# Fitting an antibody to an acidic loop on a bacterial mRNA interferase

This site on a bacterial mRNA interferase poses a mixed chemical problem. Aspartates share a loop with leucine, methionine and aromatic side chains, so a binder must cover greasy surfaces while leaving the carboxylates with water or polar partners.

Target sequence: MELNRGDIVIVNLYPKKGDEVGKIRPAVIISGNDENSILDTVILLPFSTDLLDDMFPYRLRIEKRDNLKENSDILINQIRTLSKTRIKEKIAKLSNEEYDLVIQALCKNFQ

Starting antibody Fv: VH: QVQLVQSGAEVKKPGSSVKVSCKASGYESLYLPISWVRQAPGQGLEWIGGINNYNKRRNYNAKFQGRVTITVDKSTTTAYMELSSLRSEDTAVYFCARKTTIRRFSVFDVWGQGTTVTVSS VL: DIQMTQSPSSLSASVGDRVTITCKASQSIHIRVAWYQQKPGKAPKFLIYAGGHKDSGVPDRFSGSGSGTDFTLTISSLQPEDFATYFCQQIVRSPPTFGQGTKLEIK

The predicted pose of the binder on its target:
């Protein structure tokens, strides 16, 4: 399966520890395409349908689209590096503008 | 730690405006969202609006939309709330509060001392 | 908007009593309720979030519970300093909303 940055995928996040998110859920690939083509892992951010308003830069709201059936919050502070074998399927994609907002929010979390 | 110190009490006439200040102190004072909450005499708490200092986005309670302006002056570490077209029903104690947001939780953890605004003829 | 409905609106109790204050949200907020204490002439003070996460220095006699739409604040043995008005709050959906308050008075 070819994985590109901004792809929204279904991912297996088991097992869960502490306050980490778990379950099988949507996530967005944020690692670059050069690394995605070469490495056995990708870097991603999980989604939640348990929406919380006004949570920038910890969450970023995106609307449902394609096979992402529910409006979702991208959990910016729940970054994960995972084996590609945990990726079940591609279901949607971020726009370039949305991807840029994700990166902006992610950078704000380290400032 | 962080403290929020508000401007003093005000007596205003109906139809005028009031601008309440909220000066933040402490190392973290400029980075977290500030909200404004009021309490009419003998009444509960009512959220007026807030500003997210990470992205400068302002949110107002629809009840006050068009009459309230919230601003921040980073050089003085001071937030302001201006309420216009004052009515007697706007008589209340006005608080500023810091919203602390971590992963899954948001609370108003630091409050200013309150500013009494009295609107009377 | 999410309505937060507290009960009772006022309560008379004696030192040493166990008191329970309830709060109902008009839609599910999962566990995301906050409780505040306000003494006369003072600003509200954060007590408990999410059914059990206490602010620093909050006594053990204060506890919170509930999920979904129904929440409780319990004071297991009332002390003289606990006489105040208590508010629940949600900040899940904009605008943030508070319960009407529960005034706890000494009998």
């Amino acid at each position: 399966m070819e994985l590109n940055r901004g792809d929204i995928v279904i991912v297996n996040l088991y097992p869960k520890k502490g306050d980490e998110v778990g379950k099988i859920r949507p996530a967005v690939i944020i690692s670059g395409n050069d690394e995605n083509s070469i490495l056995d892992t990708v870097i991603l951010l999980p989604f939640s349908t348990d929406l919380l308003d006004d949570m920038f830069p910890y969450r970023l709201r995106i609307e449902k689209r394609d096979n992402l059936k529910e409006n979702s919050d991208i959990l910016i502070n729940q970054i994960r590096t995972l084996s590609k074998t945990r990726i079940k399927e591609k279901i949607a994609k971020l726009s370039n503008e949305e991807y840029d907002l994700v990166i902006q929010a992610l950078c704000k979390n380290f400032q | 730690q962080v403290q929020l110190v508000q401007s003093g009490a005000e007596v205003k006439k109906p139809g005028s405006s009031v601008k309440v200040s909220c000066k933040a102190s402490g190392y973290e004072s400029l980075y977290l969202p500030i909200s404004w909450v009021r309490q009419a005499p003998g009444q509960g708490l009512e959220w007026i609006g807030g500003i997210n200092n990470y992205n400068k986005r302002r949110n107002y309670n629809a009840k006050f939309q068009g009459r309230v302006t919230i601003t921040v002056d980073k050089s003085t570490t001071t937030a302001y709330m201006e309420l216009s077209s004052l009515r007697s029903e706007d008589t209340a104690v006005y608080f500023c509060a810091r919203k602390t947001t971590i992963r899954r939780f948001s609370v108003f953890d630091v409050w200013g001392q309150g500013t009494t605004v009295t609107v009377s003829s | 908007d999410i309505q937060m409905t507290q009960s009772p609106s006022s309560l008379s109790a004696s030192v040493g009593d166990r008191v329970t204050i309830t709060c109902k949200a008009s839609q599910s907020i999962h566990i995301r309720v906050a409780w505040y204490q306000q003494k006369p002439g003072k600003a509200p003070k954060f007590l408990i979030y999410a059914g059990g996460h206490k602010d620093s220095g909050v006594p053990d006699r204060f506890s919170g519970s509930g999920s979904g739409t129904d929440f409780t604040l319990t004071i297991s043995s009332l002390q003289p300093e606990d006489f105040a008005t208590y508010f629940c709050q949600q900040i899940v959906r904009s605008p943030p909303t508070f319960g009407q308050g529960t005034k706890l008075e000494i009998k």

All structures here were modeled, so every effect on binding is a prediction rather than a measurement. Numbering runs sequentially along each chain, with antibody residues marked VH or VL.

Initially, VH N52, Y54 and N55 in CDR-H2 met target F56, P57 and Y58. From CDR-H3, VH K99 paired with target D54, while the VL loops engaged target D50, L52 and D53.

## Candidate 1

VH N55->T + VH T101->Q + VL V92->P ranked far worse than the starting design. Originally, VH N55 lay against target F56, VH T101 against target M55 and Y58, and VL V92 against target L52. The candidate could not be placed reliably, leaving the responsible edit unknown.

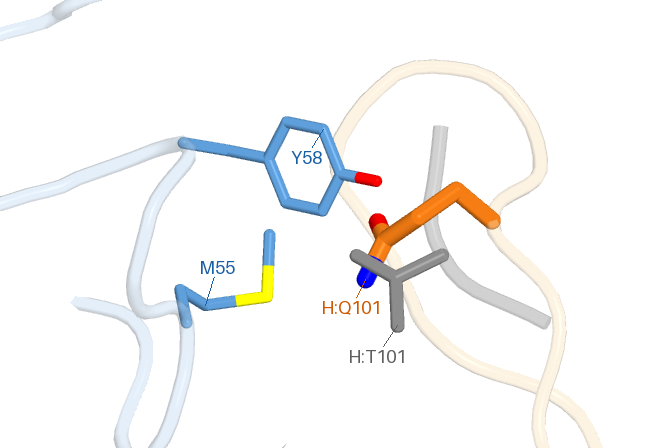
VH T101->Q overlaid on the earlier pose, with the old side chain gray, the new one orange, and target M55 and Y58 blue. Dashes in these pictures mark polar contacts in a single prediction; some don't hold up in repeat predictions, and the text doesn't count them.

## Candidate 2

With VH N52->Q + VH K99->R + VH R104->L, predicted affinity fell sharply. The old side chains had hydrogen-bonded to the target backbone at F56, D54 and D19, respectively. Glutamine has a longer reach and leucine cannot donate such a bond, but no dependable complex emerged to test either explanation.

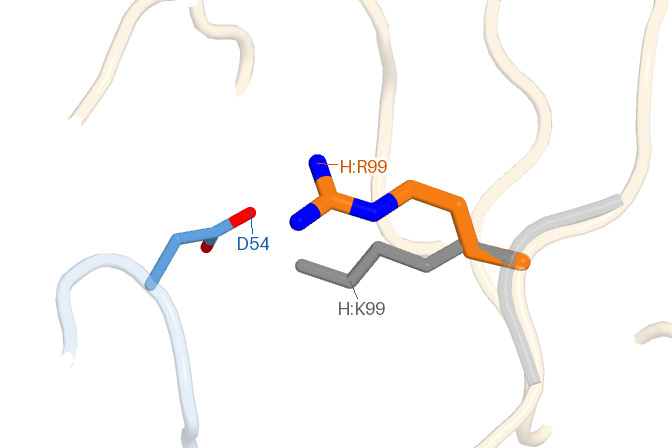
VH K99->R near target D54, superimposed on the earlier pose.

## Candidate 3

VL R32->N + VL R93->H brought a large decrease in predicted affinity. VL R32, in CDR-L1, had formed a salt bridge with target D50 and rested on target L52, whereas VL R93 only grazed the loop. Losing that charge pair is a plausible cause, although the new binding geometry was unresolved.

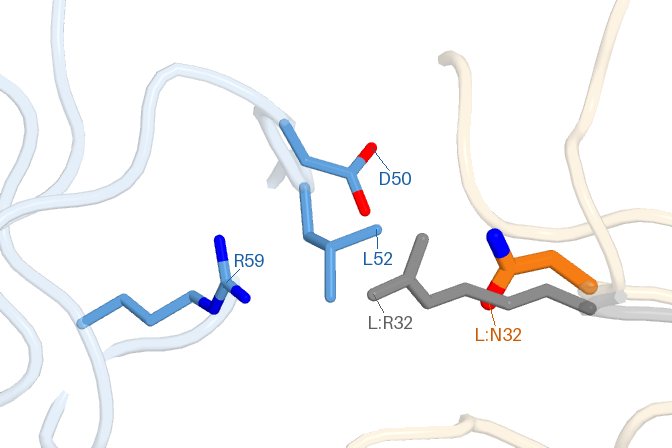
VL R32->N on the earlier pose, with target D50, L52 and R59.

## Candidate 4

Predicted affinity rose with VH P33->S + VH T101->H + VL P96->F, and this became the working design. In CDR-L3, VL F96 pressed against target D53, where proline had made no lasting contact. VH H101 preserved the packing on target M55 and Y58, and VH position 33 still lacked a steady partner. The added ring surface may have helped, but no edit was tested alone.

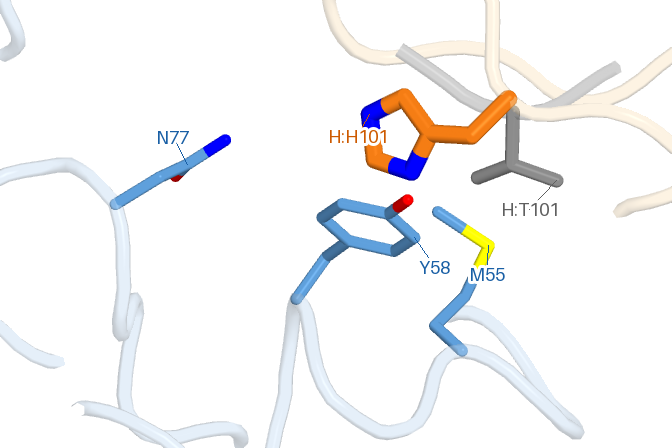
VH T101->H beside target M55, Y58 and N77.

## Candidate 5

VH N52->K + VH K99->D + VL R32->Q ranked far worse than the new working design. VH N52 and K99 had both bonded to target D54, and VL R32 to target D50. No trustworthy pose was found, but replacing both salt-bridging residues, one with an acid, probably suited this negative loop poorly.

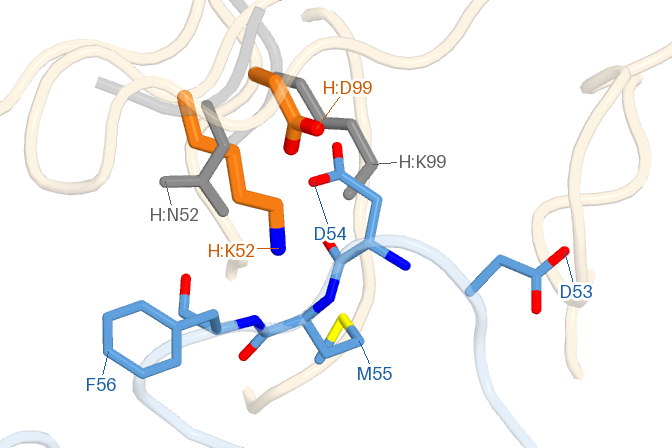
VH N52->K + VH K99->D overlaid on the earlier pose, with target D53, D54, M55 and F56.

## Candidate 6

VH N55->T + VL H30->R left predicted affinity essentially unchanged and was not kept. In a shifted pose, VH T55 touched target L101 as well as F56. VL R30 gained a salt bridge to target D50 while VL R32 lost its own, suggesting that the acid had merely traded partners.

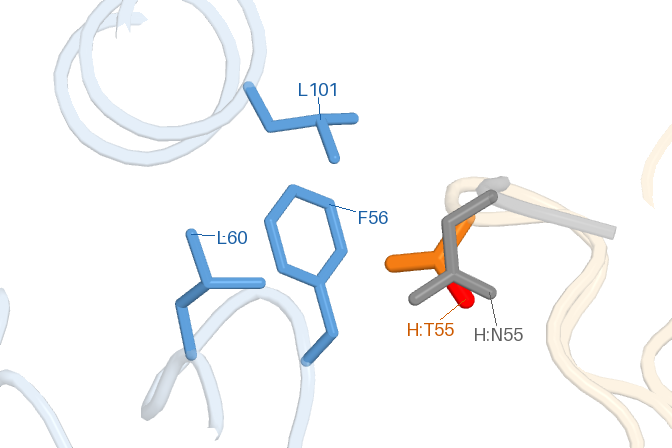
VH N55->T near target F56, L60 and L101, with the old binder superimposed on the new pose.

## Candidate 7

After VH N55->I + VL S94->R, predicted affinity decreased. VH I55 added contact with target L101, and VL R94 paired with target D54 but approached the positive target R61. The antibody shifted, and VH N52 lost its hydrogen bonds to target D54 and the F56 backbone. These costs apparently outweighed the new salt bridge.

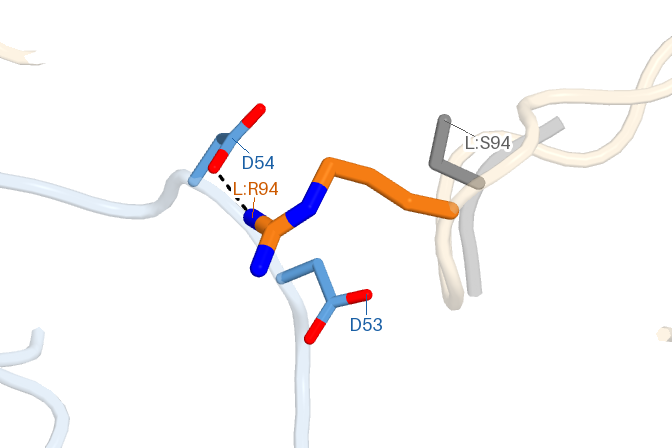
VL S94->R beside target D53 and D54.

## Candidate 8

VH N52->Q + VH H101->L + VL R32->F ranked far worse. The edits lengthened a hydrogen-bonding side chain, removed the ring lying on target M55 and Y58, and took a positive partner from target D50. Any of these could have mattered, and the modeled complex was too uncertain to distinguish them.

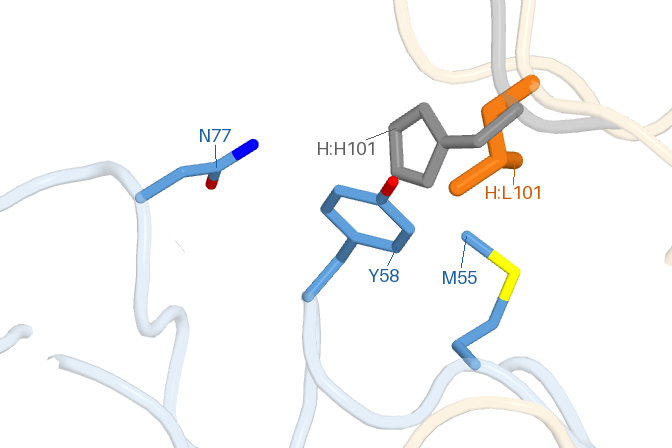
VH H101->L placed on the earlier pose, near target M55, Y58 and N77.

## Candidate 9

Predicted affinity fell steeply with VH N55->F + VL R32->K. The original residues had contacted target F56, D50 and L52, but their replacements could not be positioned with confidence. Lysine keeps arginine's charge without its flat, branched tip, so either charge alone was insufficient or the bulky phenylalanine fitted poorly, or both.

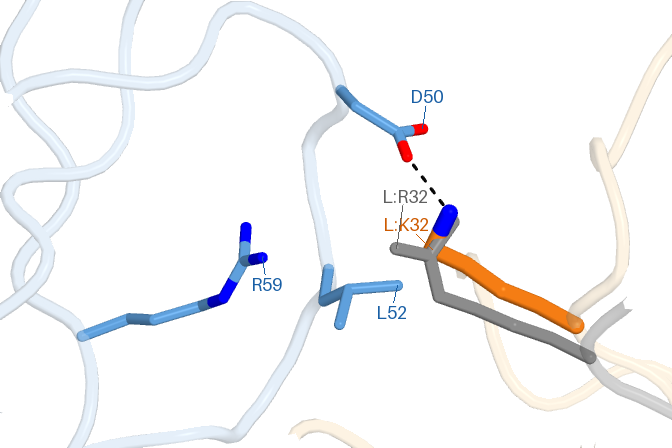
VL R32->K with target D50, L52 and R59.

## Candidate 10

For VH N55->T + VH H101->A + VL F96->R, predicted affinity decreased greatly, and no reliable pose emerged. VH N55->T had been tolerated in candidate 6, which casts more suspicion on the other edits. They removed the rings covering target M55, Y58 and D53.

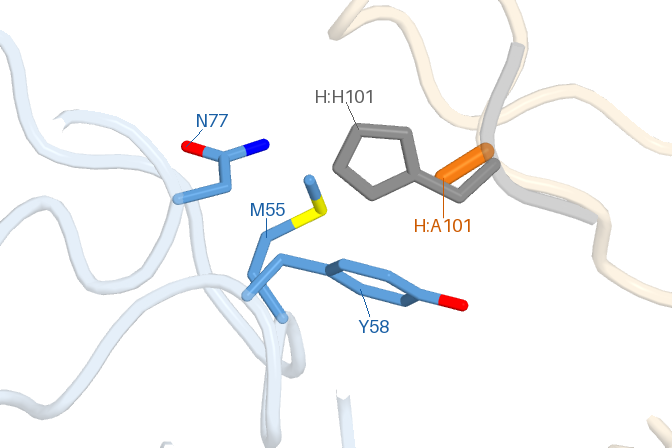
VH H101->A overlaid on the earlier pose, beside target M55, Y58 and N77.

## Candidate 11

VH K99->R + VL S94->T ranked better, and both edits joined the working design. VH R99 retained lysine's salt bridge and backbone hydrogen bond to target D54, and also packed against it. VL T94 kept its backbone bond to target D53 and exchanged packing for a further hydrogen bond. Elsewhere, VH L32 settled onto target M55 and Y58.

The gain may have come from enriching existing contacts. It also suggests that the arginine's companion edits caused the fall in candidate 2.

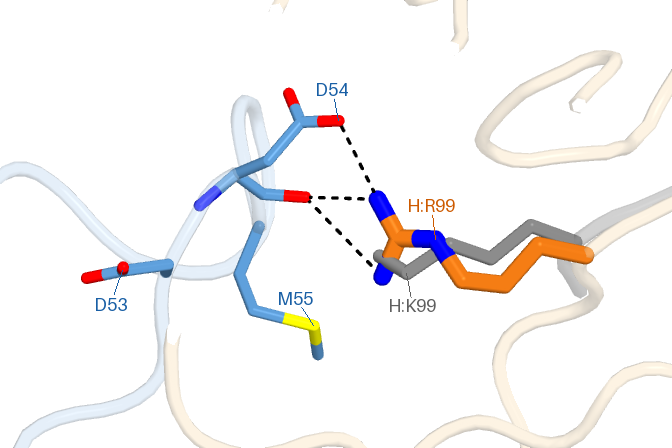
VH K99->R beside target D53, D54 and M55.

## Candidate 12

With VH R103->T + VL H30->R + VL V92->P, predicted affinity fell below that of the updated working design. Threonine gave up the salt bridge from VH R103 to target D19, and VH L32 lost its packing. VL P92 preserved valine's contacts, and VL R30 paired with target D50, which apparently did not compensate.

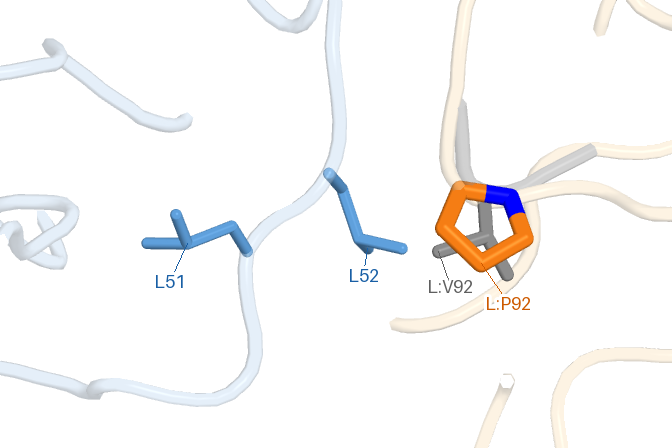
VL V92->P next to target L51 and L52.

## Candidate 13

VH Y54->A + VL V92->A ranked worse. VH A54 still touched target F56 but no longer reached P57, while VL A92 kept its backbone bond to target D53 but lost L52. The VH L32 packing and VL R32 salt bridge also disappeared. Trimming these side chains probably removed useful nonpolar contact.

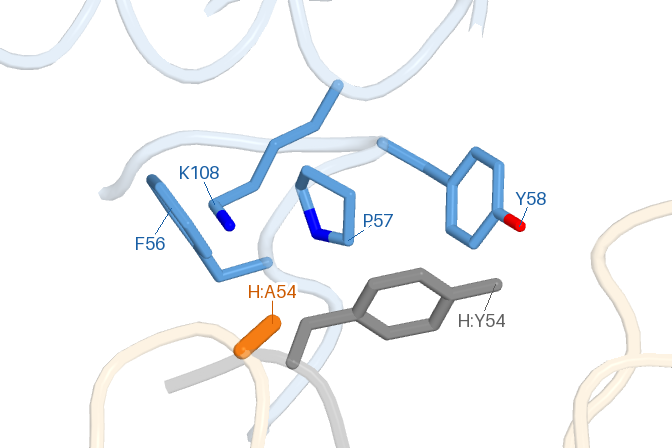
VH Y54->A with target F56, P57, Y58 and K108.

## Candidate 14

VH N55->T + VH R104->L + VL H30->R produced a large fall in predicted affinity. VH R104 had bonded to the target D19 backbone; leucine instead lay on target Y58 in a shifted pose. VH L32 lost its packing, and VL R30 replaced R32 as the salt-bridge partner of target D50. The other two edits were jointly neutral in candidate 6, which implicates the leucine, though the working design had since changed.

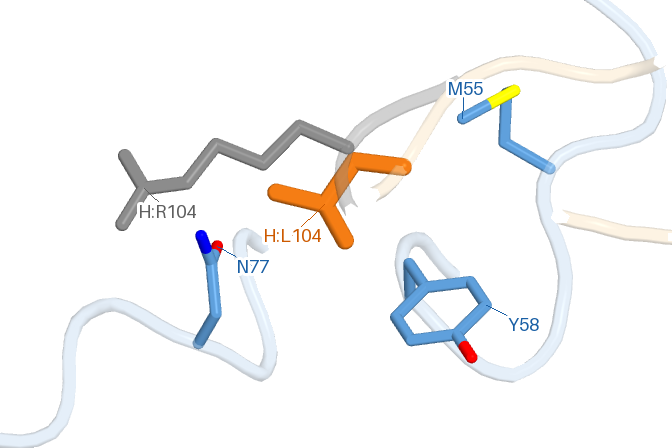
VH R104->L near target M55, Y58 and N77, with the old binder overlaid on the new pose.

## Candidate 15

The pair VH N55->T + VL V92->P ranked far worse. VH T55 stayed on target F56, but VL P92 lost target L52 as the antibody moved. The VH L32 packing and VL R32 salt bridge went too. Since proline had kept its local contacts in candidate 12, the wider rearrangement may explain more than either side chain alone.

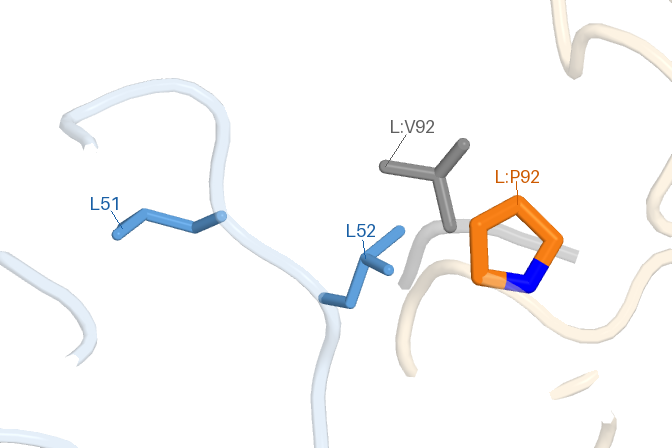
VL V92->P beside target L51 and L52.

## Candidate 16

Predicted affinity decreased with VH H101->F + VH F105->L. VH F101 covered target M55 and Y58, where histidine in the working design covered only Y58, and VH position 105 still just brushed target M55. VH L32 lost its hold on both residues, so the new ring may simply have displaced existing packing.

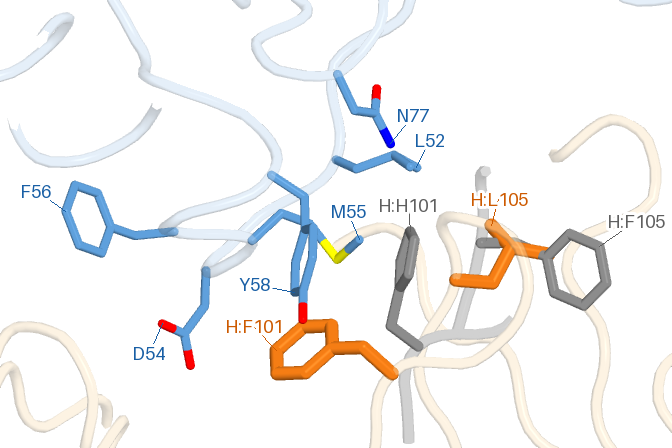
VH H101->F + VH F105->L with target L52, D54, M55, F56, Y58 and N77.

## What the predictions favor

Candidate 11 was best overall and ranked far better than the start, with moderate confidence in its modeled interface. It carried VH P33->S + VH K99->R + VH T101->H + VL S94->T + VL P96->F.

Final sequence: VH: QVQLVQSGAEVKKPGSSVKVSCKASGYESLYLSISWVRQAPGQGLEWIGGINNYNKRRNYNAKFQGRVTITVDKSTTTAYMELSSLRSEDTAVYFCARRTHIRRFSVFDVWGQGTTVTVSS VL: DIQMTQSPSSLSASVGDRVTITCKASQSIHIRVAWYQQKPGKAPKFLIYAGGHKDSGVPDRFSGSGSGTDFTLTISSLQPEDFATYFCQQIVRTPFTFGQGTKLEIK

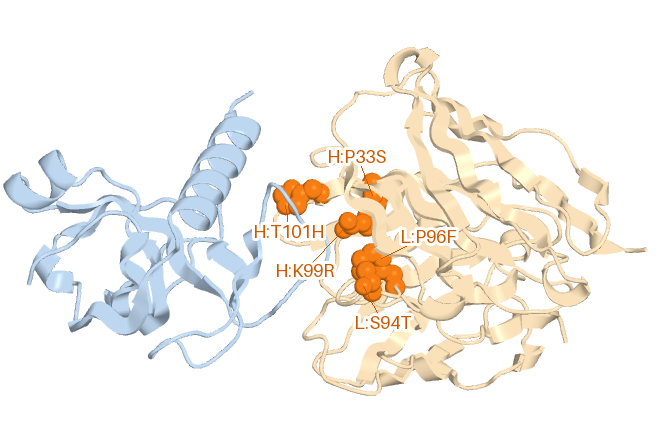
The final complex, with the target pale blue, the binder pale orange, and side chains that differ from the start as orange spheres.

For the target's acids, the predictions favor well-placed arginines: VH R99 at D54, VL R32 at D50, and VH R103 and R104 at D19. Short polar side chains support them, with VH N52 bonding to target D54 and the F56 backbone, and VL T94 to target D53, which the VL F96 ring also covers.

For the nonpolar surfaces, they favor aromatic VH Y54 on target F56 and P57, VH L32 on target M55 and Y58, histidine at VH 101 beside target Y58, and VL V92 on target L52.

They disfavor removing those arginines, placing an acid opposite target D54, lengthening VH N52, shrinking packing residues to alanine, or putting proline at VL 92. Because edits always came in groups, these preferences remain inferences. Across the candidates, a new contact seldom raised predicted affinity when it came at the expense of established ones.